# Designing a minibinder against a GbsR/MarR family regulator

A phenylalanine on one of the target's helices lies between two helices of the binder, with hydrophobic side chains reaching it from both. The target is a GbsR/MarR family transcriptional regulator from Marivivens, possibly one domain of it, and the binder has 92 residues.

Target: MSKDKAQLRASFIELMAKSAERKGHTPISGRITGLLLFDGQPYSFSELATELGVSRGSISSNTRHLIEHGMIQRVEREGDRQDYFEISHSALQSMLGSLSEEMDRTASEVEHIIEALDGDDSGTRERLRGCAVFHRSVSEGIAHTLSRIREFNLLGCKKSD

Starting binder: MSKKEKKKDEDFEDFVDRLLKIIEKIHEKFEEFIEYVHDGDPDDPPSGIAELFKHIDKFEDAYDKLEDALFKYFSGEDYNDDDLDEVEKFLE

Modelled complex:
Amino acid sequence: MSKDKAQLRASFIELMAKSAERKGHTPISGRITGLLLFDGQPYSFSELATELGVSRGSISSNTRHLIEHGMIQRVEREGDRQDYFEISHSALQSMLGSLSEEMDRTASEVEHIIEALDGDDSGTRERLRGCAVFHRSVSEGIAHTLSRIREFNLLGCKKSD
Amino acid sequence: MSKKEKKKDEDFEDFVDRLLKIIEKIHEKFEEFIEYVHDGDPDDPPSGIAELFKHIDKFEDAYDKLEDALFKYFSGEDYNDDDLDEVEKFLE
């Protein structure tokens, strides 16, 4: 691996660690995701522990968490008793879809509150309308982004040909 | 008026319009990046998909900063104009 590529790899792994932490997940789960994304190959349980310099217990708990959230999946290998892990085919869609759903839900809840307002609440109504428009715009933009990613077949979950 | 009083005097409609323009720019930048990954040479690392995840994370961070500024405006707290400037610089 070139010196420049190794430095980019380390930076990407740390970026994903910080991203996971912002979302309330462990930094180690982010590092696993980053490693699998950057290298684009399955890793065994033991290889993850070695490569990331963490305990086997940490790999066990974090891989279980990542599978539950649709970020990674197990891969079977004939003749090998170890579990191997790779990025889930739906990982990108899971990450962006959750944000889009959250923003859409927030916009809808705010709009419902606006409809329930009565009387002389014009100032409140205006502020809440701005909140709803903001969240709806973010949700729609993310949905458009997902549509474009699918259109360009950029998920990496299709045939490698 | 001073620049600090400018934040307090910005009416709600102008503030929301500012945020919506930033959101539009985020989406334009992401469209440019999607086309770059689609048309680019995938021979060198990081892979196209890893690069896409990297940019998505930066866009999510930008959205979080915009949302935070919106909620601070609603609560009457001073929102951090430096965060909005940082997002705009990223989009340049």

That phenylalanine is the target's Phe134. All structures and outcomes here are computed, not measured. Each step makes substitutions in the running best binder and is compared with it.

## Step 1: E35Q and F74M

Q: What do E35Q and F74M do to the interaction with the target?

A: They are predicted to tighten it greatly. In binder helix 1, Gln35 gives up glutamate's salt bridge to target Arg148 but stays against Phe152. In helix 2, Met74 keeps target Cys131 and leaves Arg127, which now pairs with binder Asp9. That pairing may help, though neither substitution can be credited alone. This becomes the running best.

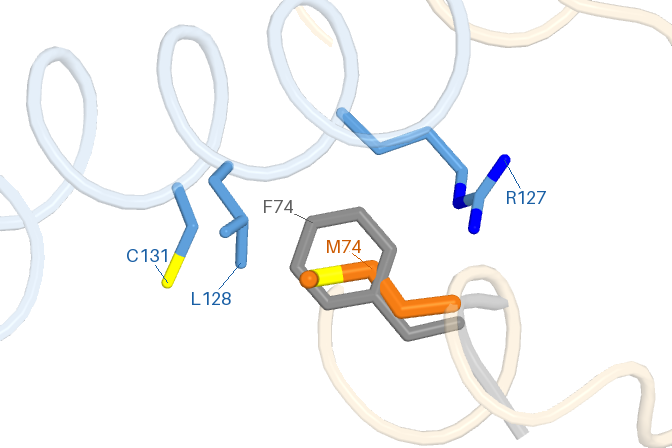
F74M beside target Arg127, Leu128 and Cys131, with the old side chain gray, the new one orange and target residues blue. Throughout, dashed lines are the polar contacts of just the one model drawn; the text follows the consensus of the predictions, so the two can differ.

## Step 2: Q35V and L66I

Q: What's the likely effect of Q35V and L66I?

A: Likely a large loss in binding. Binder Gln35 rests on target Phe152, whereas the shorter valine hardly reaches it. Binder Ile66 meets target Phe134 as leucine does, but binder Ile23 loses target Ser137. Lost reach or a poor helical fit for β-branched residues could be responsible. Both are dropped.

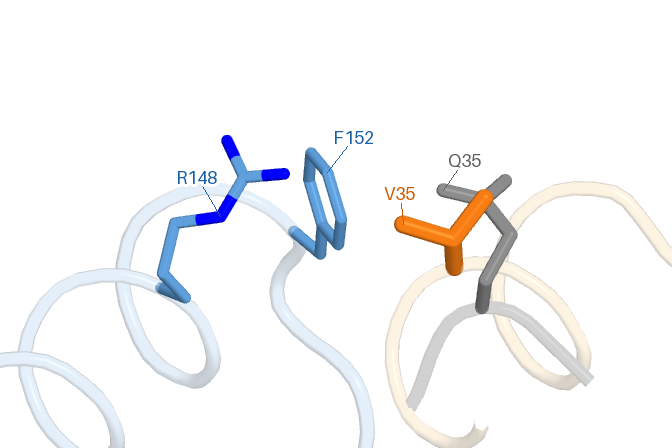
Q35V with target Arg148 and Phe152.

## Step 3: I34V, P46N and E67Q

Q: After I34V, P46N and E67Q, does the binder bind more or less avidly?

A: More avidly, the prediction suggests. Binder Val34 keeps target Ile149 and Phe152 while releasing Thr145 and Arg148. Binder loop position 46 only grazes the target, before and after. Binder Gln67 leaves target Met103 but retains Phe134 and the hydrogen bond to His135. Shedding a charge beside an aromatic ring may help, though the contacts offer no clear explanation. All three are carried forward.

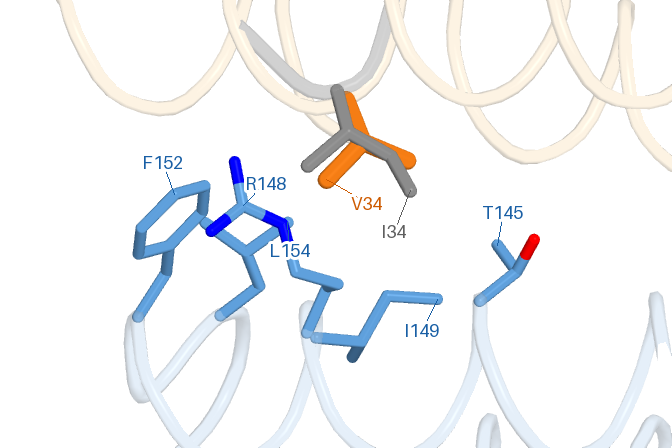
I34V with target Thr145, Arg148, Ile149, Phe152 and Leu154.

## Step 4: E13V, F30Y and E31D

Q: Is the E13V, F30Y and E31D variant predicted to strengthen or weaken binding?

A: To weaken it. Binder Val13 replaces a like-charge encounter with target Glu126 by packing, and binder Asp31 preserves the salt bridge to target Arg148. Binder Tyr30, however, keeps target Thr145 and loses Leu96, so its hydroxyl may suit this hydrophobic spot poorly. The running best stands.

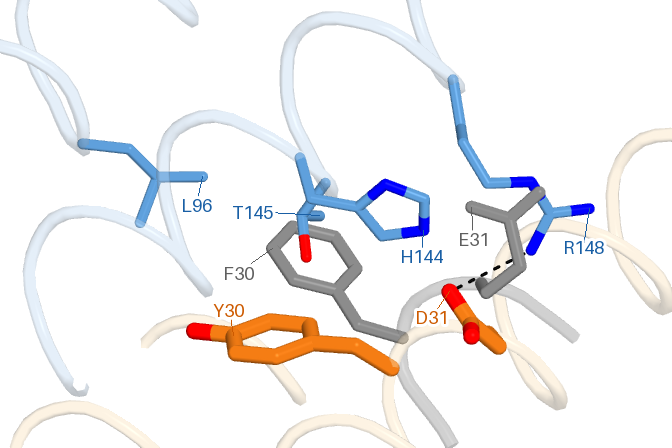
E31D and F30Y with target Leu96, His144, Thr145 and Arg148.

## Step 5: H27N and F30R

Q: What do H27N and F30R do to the interaction?

A: They loosen it, by prediction. Binder His27 lies against target Gly141, which asparagine only brushes. Binder Arg30 hydrogen-bonds to target Thr145 and the Gly141 backbone and touches Ile142, but it too loses Leu96. Polar bonds may be a poor exchange for phenylalanine's packing. Neither is kept.

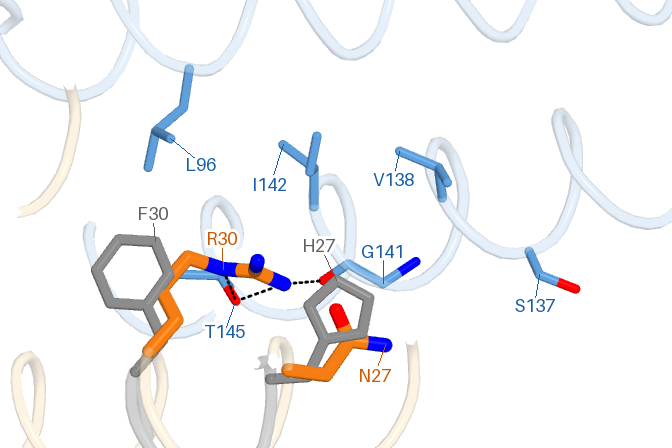
F30R and H27N with target Leu96, Ser137, Val138, Gly141, Ile142 and Thr145.

## Step 6: Q35H and Y63F

Q: What should we expect from Q35H and Y63F?

A: Likely a large loss in binding. In the running best, binder Gln35 hydrogen-bonds to target Arg148 and rests on Phe152, while binder Tyr63 covers target Val138 and Ile142. The variant cannot be placed reliably on the target, so its contacts cannot tell us why. It is set aside.

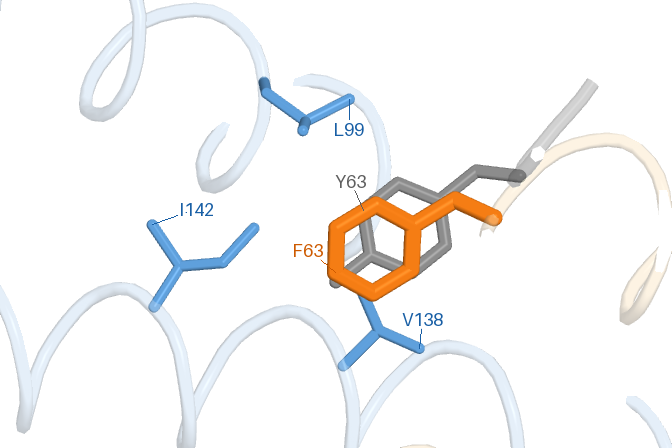
Y63F with target Leu99, Val138 and Ile142.

## Step 7: V16L and D61K

Q: With V16L and D61K, is binding more or less avid?

A: More avid, in the model. Binder position 16 still sits over target Gly130, whose lack of a side chain may leave room for leucine. Binder position 61 remains marginal to target Arg22, but binder Glu60 gains a salt bridge to that arginine. Binder Phe53 and Asp57 also pick up target Met16 and Leu15, respectively, so the benefit may be indirect. This is the new running best.

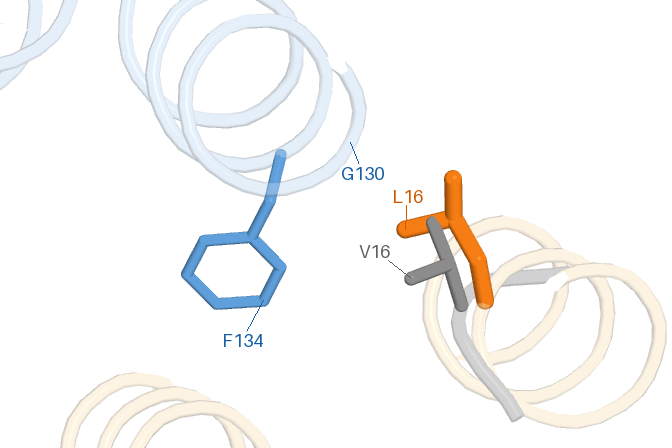
V16L with target Gly130 and Phe134.

## Step 8: P45Y and D57A

Q: Are P45Y and D57A predicted to strengthen or weaken binding?

A: To weaken it greatly. In the binder's loop, Tyr45 gains packing and a backbone hydrogen bond at target Leu154, where proline has no steady contact. Binder Ala57 keeps target Leu15 but forfeits aspartate's hydrogen bond to Ser19 and salt bridge to Arg22. Binder Glu60 loses that arginine too, suggesting a linked polar network. Both substitutions are discarded.

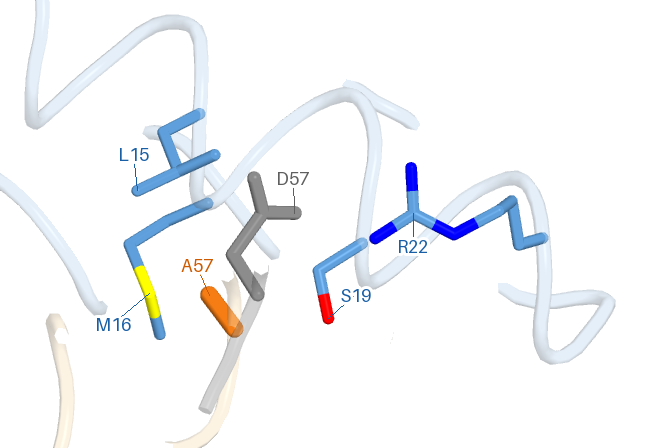
D57A with target Leu15, Met16, Ser19 and Arg22.

## Step 9: L19V, L52F and M74Q

Q: What do L19V, L52F and M74Q do to the interaction?

A: They are predicted to loosen it sharply. Binder Leu19 normally meets target Phe134, binder Leu52 meets target Leu92, and binder Met74 spans target Arg127, Leu128 and Cys131. These hydrophobic side chains become smaller, bulkier and more polar, respectively. Any could be at fault, since no trustworthy arrangement emerges. The running best stays.

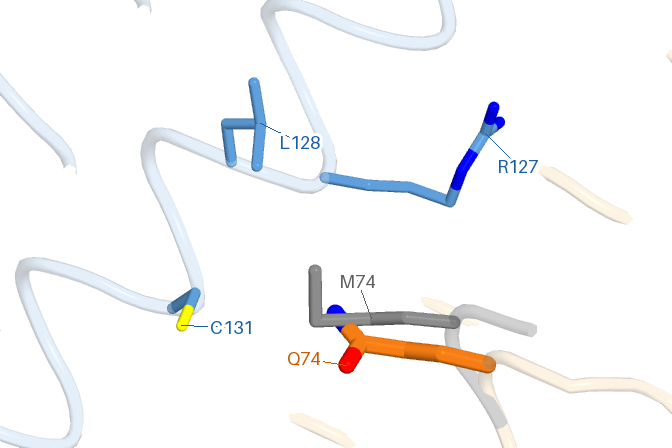
M74Q, laid onto the earlier design's pose, with target Arg127, Leu128 and Cys131.

## Step 10: P45Y, Y63V and D83A

Q: What's the likely effect of P45Y, Y63V and D83A?

A: Likely no real change in binding. Binder Tyr45 now hydrogen-bonds to the backbone of target Leu155. Binder Val63 keeps target Val138 and adds Met103 but releases Leu99 and Ile142, which binder Phe59 takes over, perhaps compensating. Position 83, in binder helix 3, has no lasting target contact either way. None is adopted.

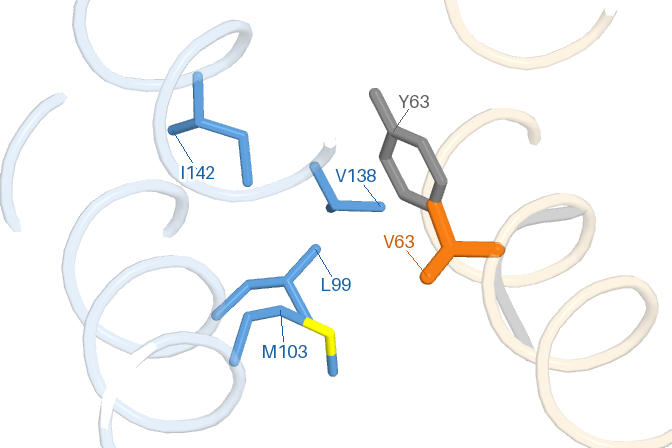
Y63V with target Leu99, Met103, Val138 and Ile142.

## Step 11: F12H, Y63V and Q67L

Q: After F12H, Y63V and Q67L, does the binder bind more or less avidly?

A: Far less avidly, the model suggests, and its placement is uncertain. Binder Phe12 normally covers target Arg127 and Gly130, and histidine is more polar. Binder Leu67 cannot supply glutamine's hydrogen bond to target His135. Since Y63V is tolerated in step 10, suspicion leans toward the other two. All are dropped.

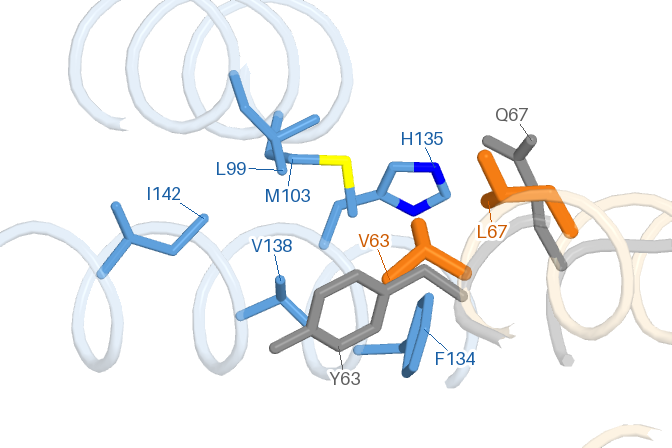
Y63V and Q67L with target Leu99, Met103, Phe134, His135, Val138 and Ile142.

## Step 12: L52A, F53M and E60I

Q: Is the L52A, F53M and E60I variant predicted to strengthen or weaken binding?

A: To weaken it severely. Binder Leu52 normally touches target Leu92, and binder Phe53 nestles among target Met16, Leu37, Leu92, Met95 and Leu155. Binder Glu60 pairs with target Arg22 and Lys23. Removing hydrophobic bulk and charge together plausibly costs both grips, but no dependable structure confirms it. The running best holds.

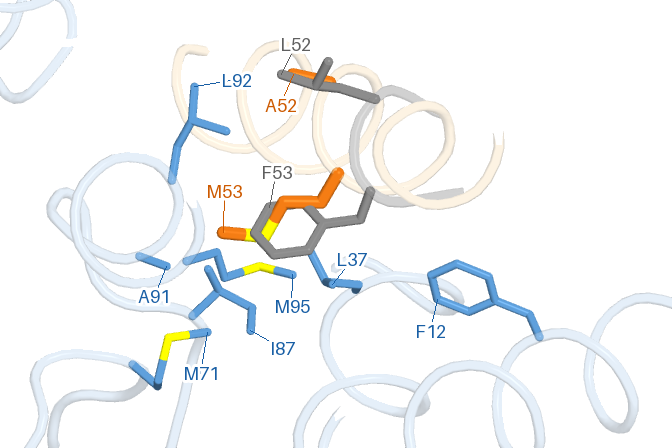
F53M and L52A with target Phe12, Leu37, Met71, Ile87, Ala91, Leu92 and Met95.

## Step 13: E31D and F71Y

Q: What do E31D and F71Y do to the interaction?

A: Nothing notable; the predicted interaction holds. Binder Asp31 keeps hydrogen bonds to target His144 and Thr145 but here loses the Arg148 salt bridge. Binder Tyr71 retains packing on target His135 and adds a hydrogen bond. The effects may cancel, or both may be small. Neither is carried forward.

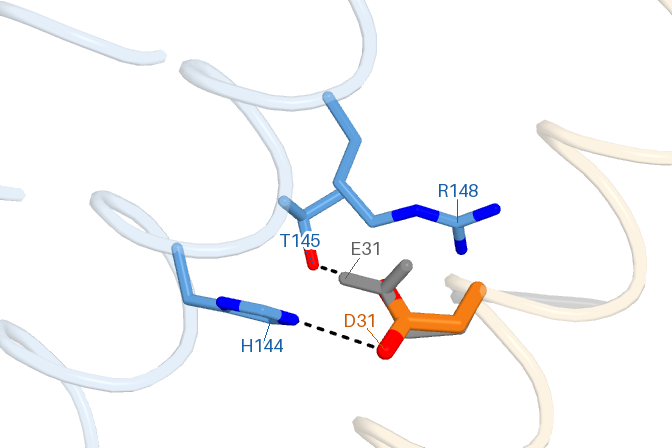
E31D with target His144, Thr145 and Arg148.

## Step 14: I23V, I49L and D57A

Q: What should we expect from I23V, I49L and D57A?

A: Likely a loss in binding. Binder Val23 preserves contact with target Phe134, Ser137 and Val138, while binder Leu49 shifts from target Leu155 to Leu37. Binder Ala57 manages a backbone hydrogen bond to target Arg22, but the Ser19 bond and the salt bridges from binder positions 57 and 60 to Arg22 vanish, echoing step 8. The variant is set aside.

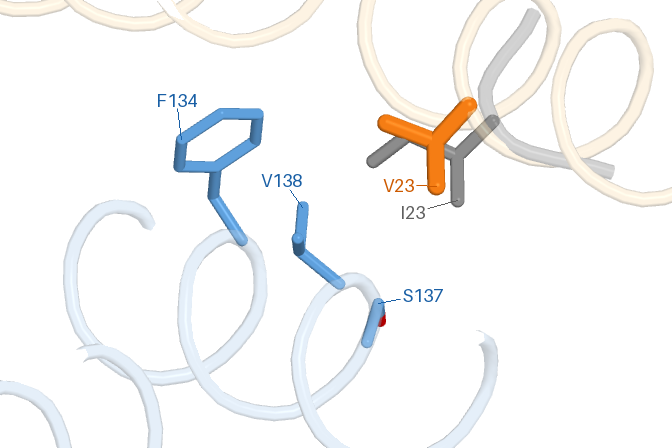
I23V with target Phe134, Ser137 and Val138.

## Step 15: K54F, D57S and L66I

Q: With K54F, D57S and L66I, is binding more or less avid?

A: Much less avid, by prediction. Binder Phe54 settles against target Leu15, which lysine only skims, and binder Ile66 keeps target Phe134. Binder Ser57 scarcely reaches target Ser19 or Arg22, and binder Glu60 and Asp64 lose that arginine as well. The broken network is a plausible cause, though L66I also features in step 2's loss. None is kept.

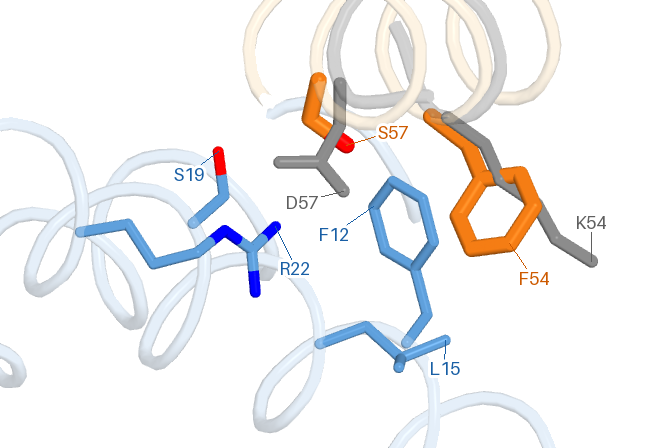
D57S and K54F with target Phe12, Leu15, Ser19 and Arg22.

## What this target wants from a binder

The best design comes from step 7 and carries V16L, I34V, E35Q, P46N, D61K, E67Q and F74M. It is predicted to bind far better than the start, with a confidently modelled interface.

Final binder: MSKKEKKKDEDFEDFLDRLLKIIEKIHEKFEEFVQYVHDGDPDDPNSGIAELFKHIDKFEKAYDKLQDALFKYMSGEDYNDDDLDEVEKFLE

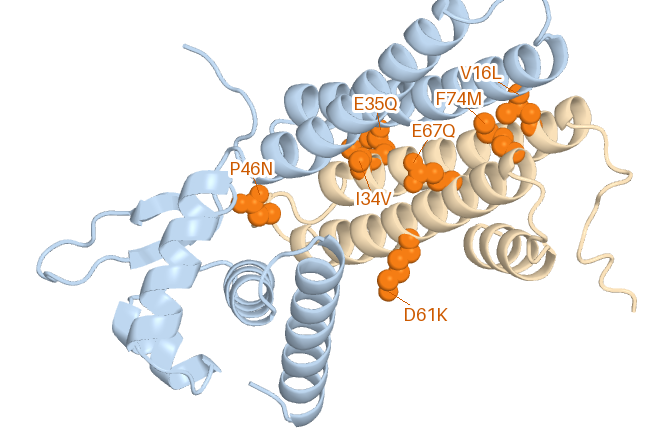
The final complex, target pale blue and binder pale orange, with side chains that differ from the start as orange spheres.

The predictions favor a broad hydrophobic face with polar partners at its edges, though grouped substitutions make each preference an inference. Binder Leu19, Ile23, Leu66 and Leu70 surround target Phe134, with Phe12, Leu16 and Met74 continuing that face. Binder Phe30 reaches target Leu96, and binder Leu52 and Phe53 occupy the patch around target Leu92.

At the edges, they favor acidic binder residues at 57 and 60 facing target Arg22, glutamine at 35 beside target Phe152, and a hydrogen-bonding side chain at 67 for target His135. Binder positions 31, 45, 63 and 71 allow some variation.

They disfavor removing binder Asp57, putting polar groups at 30, placing valine at 35 or isoleucine at 66, and remodelling several hydrophobic contacts at once.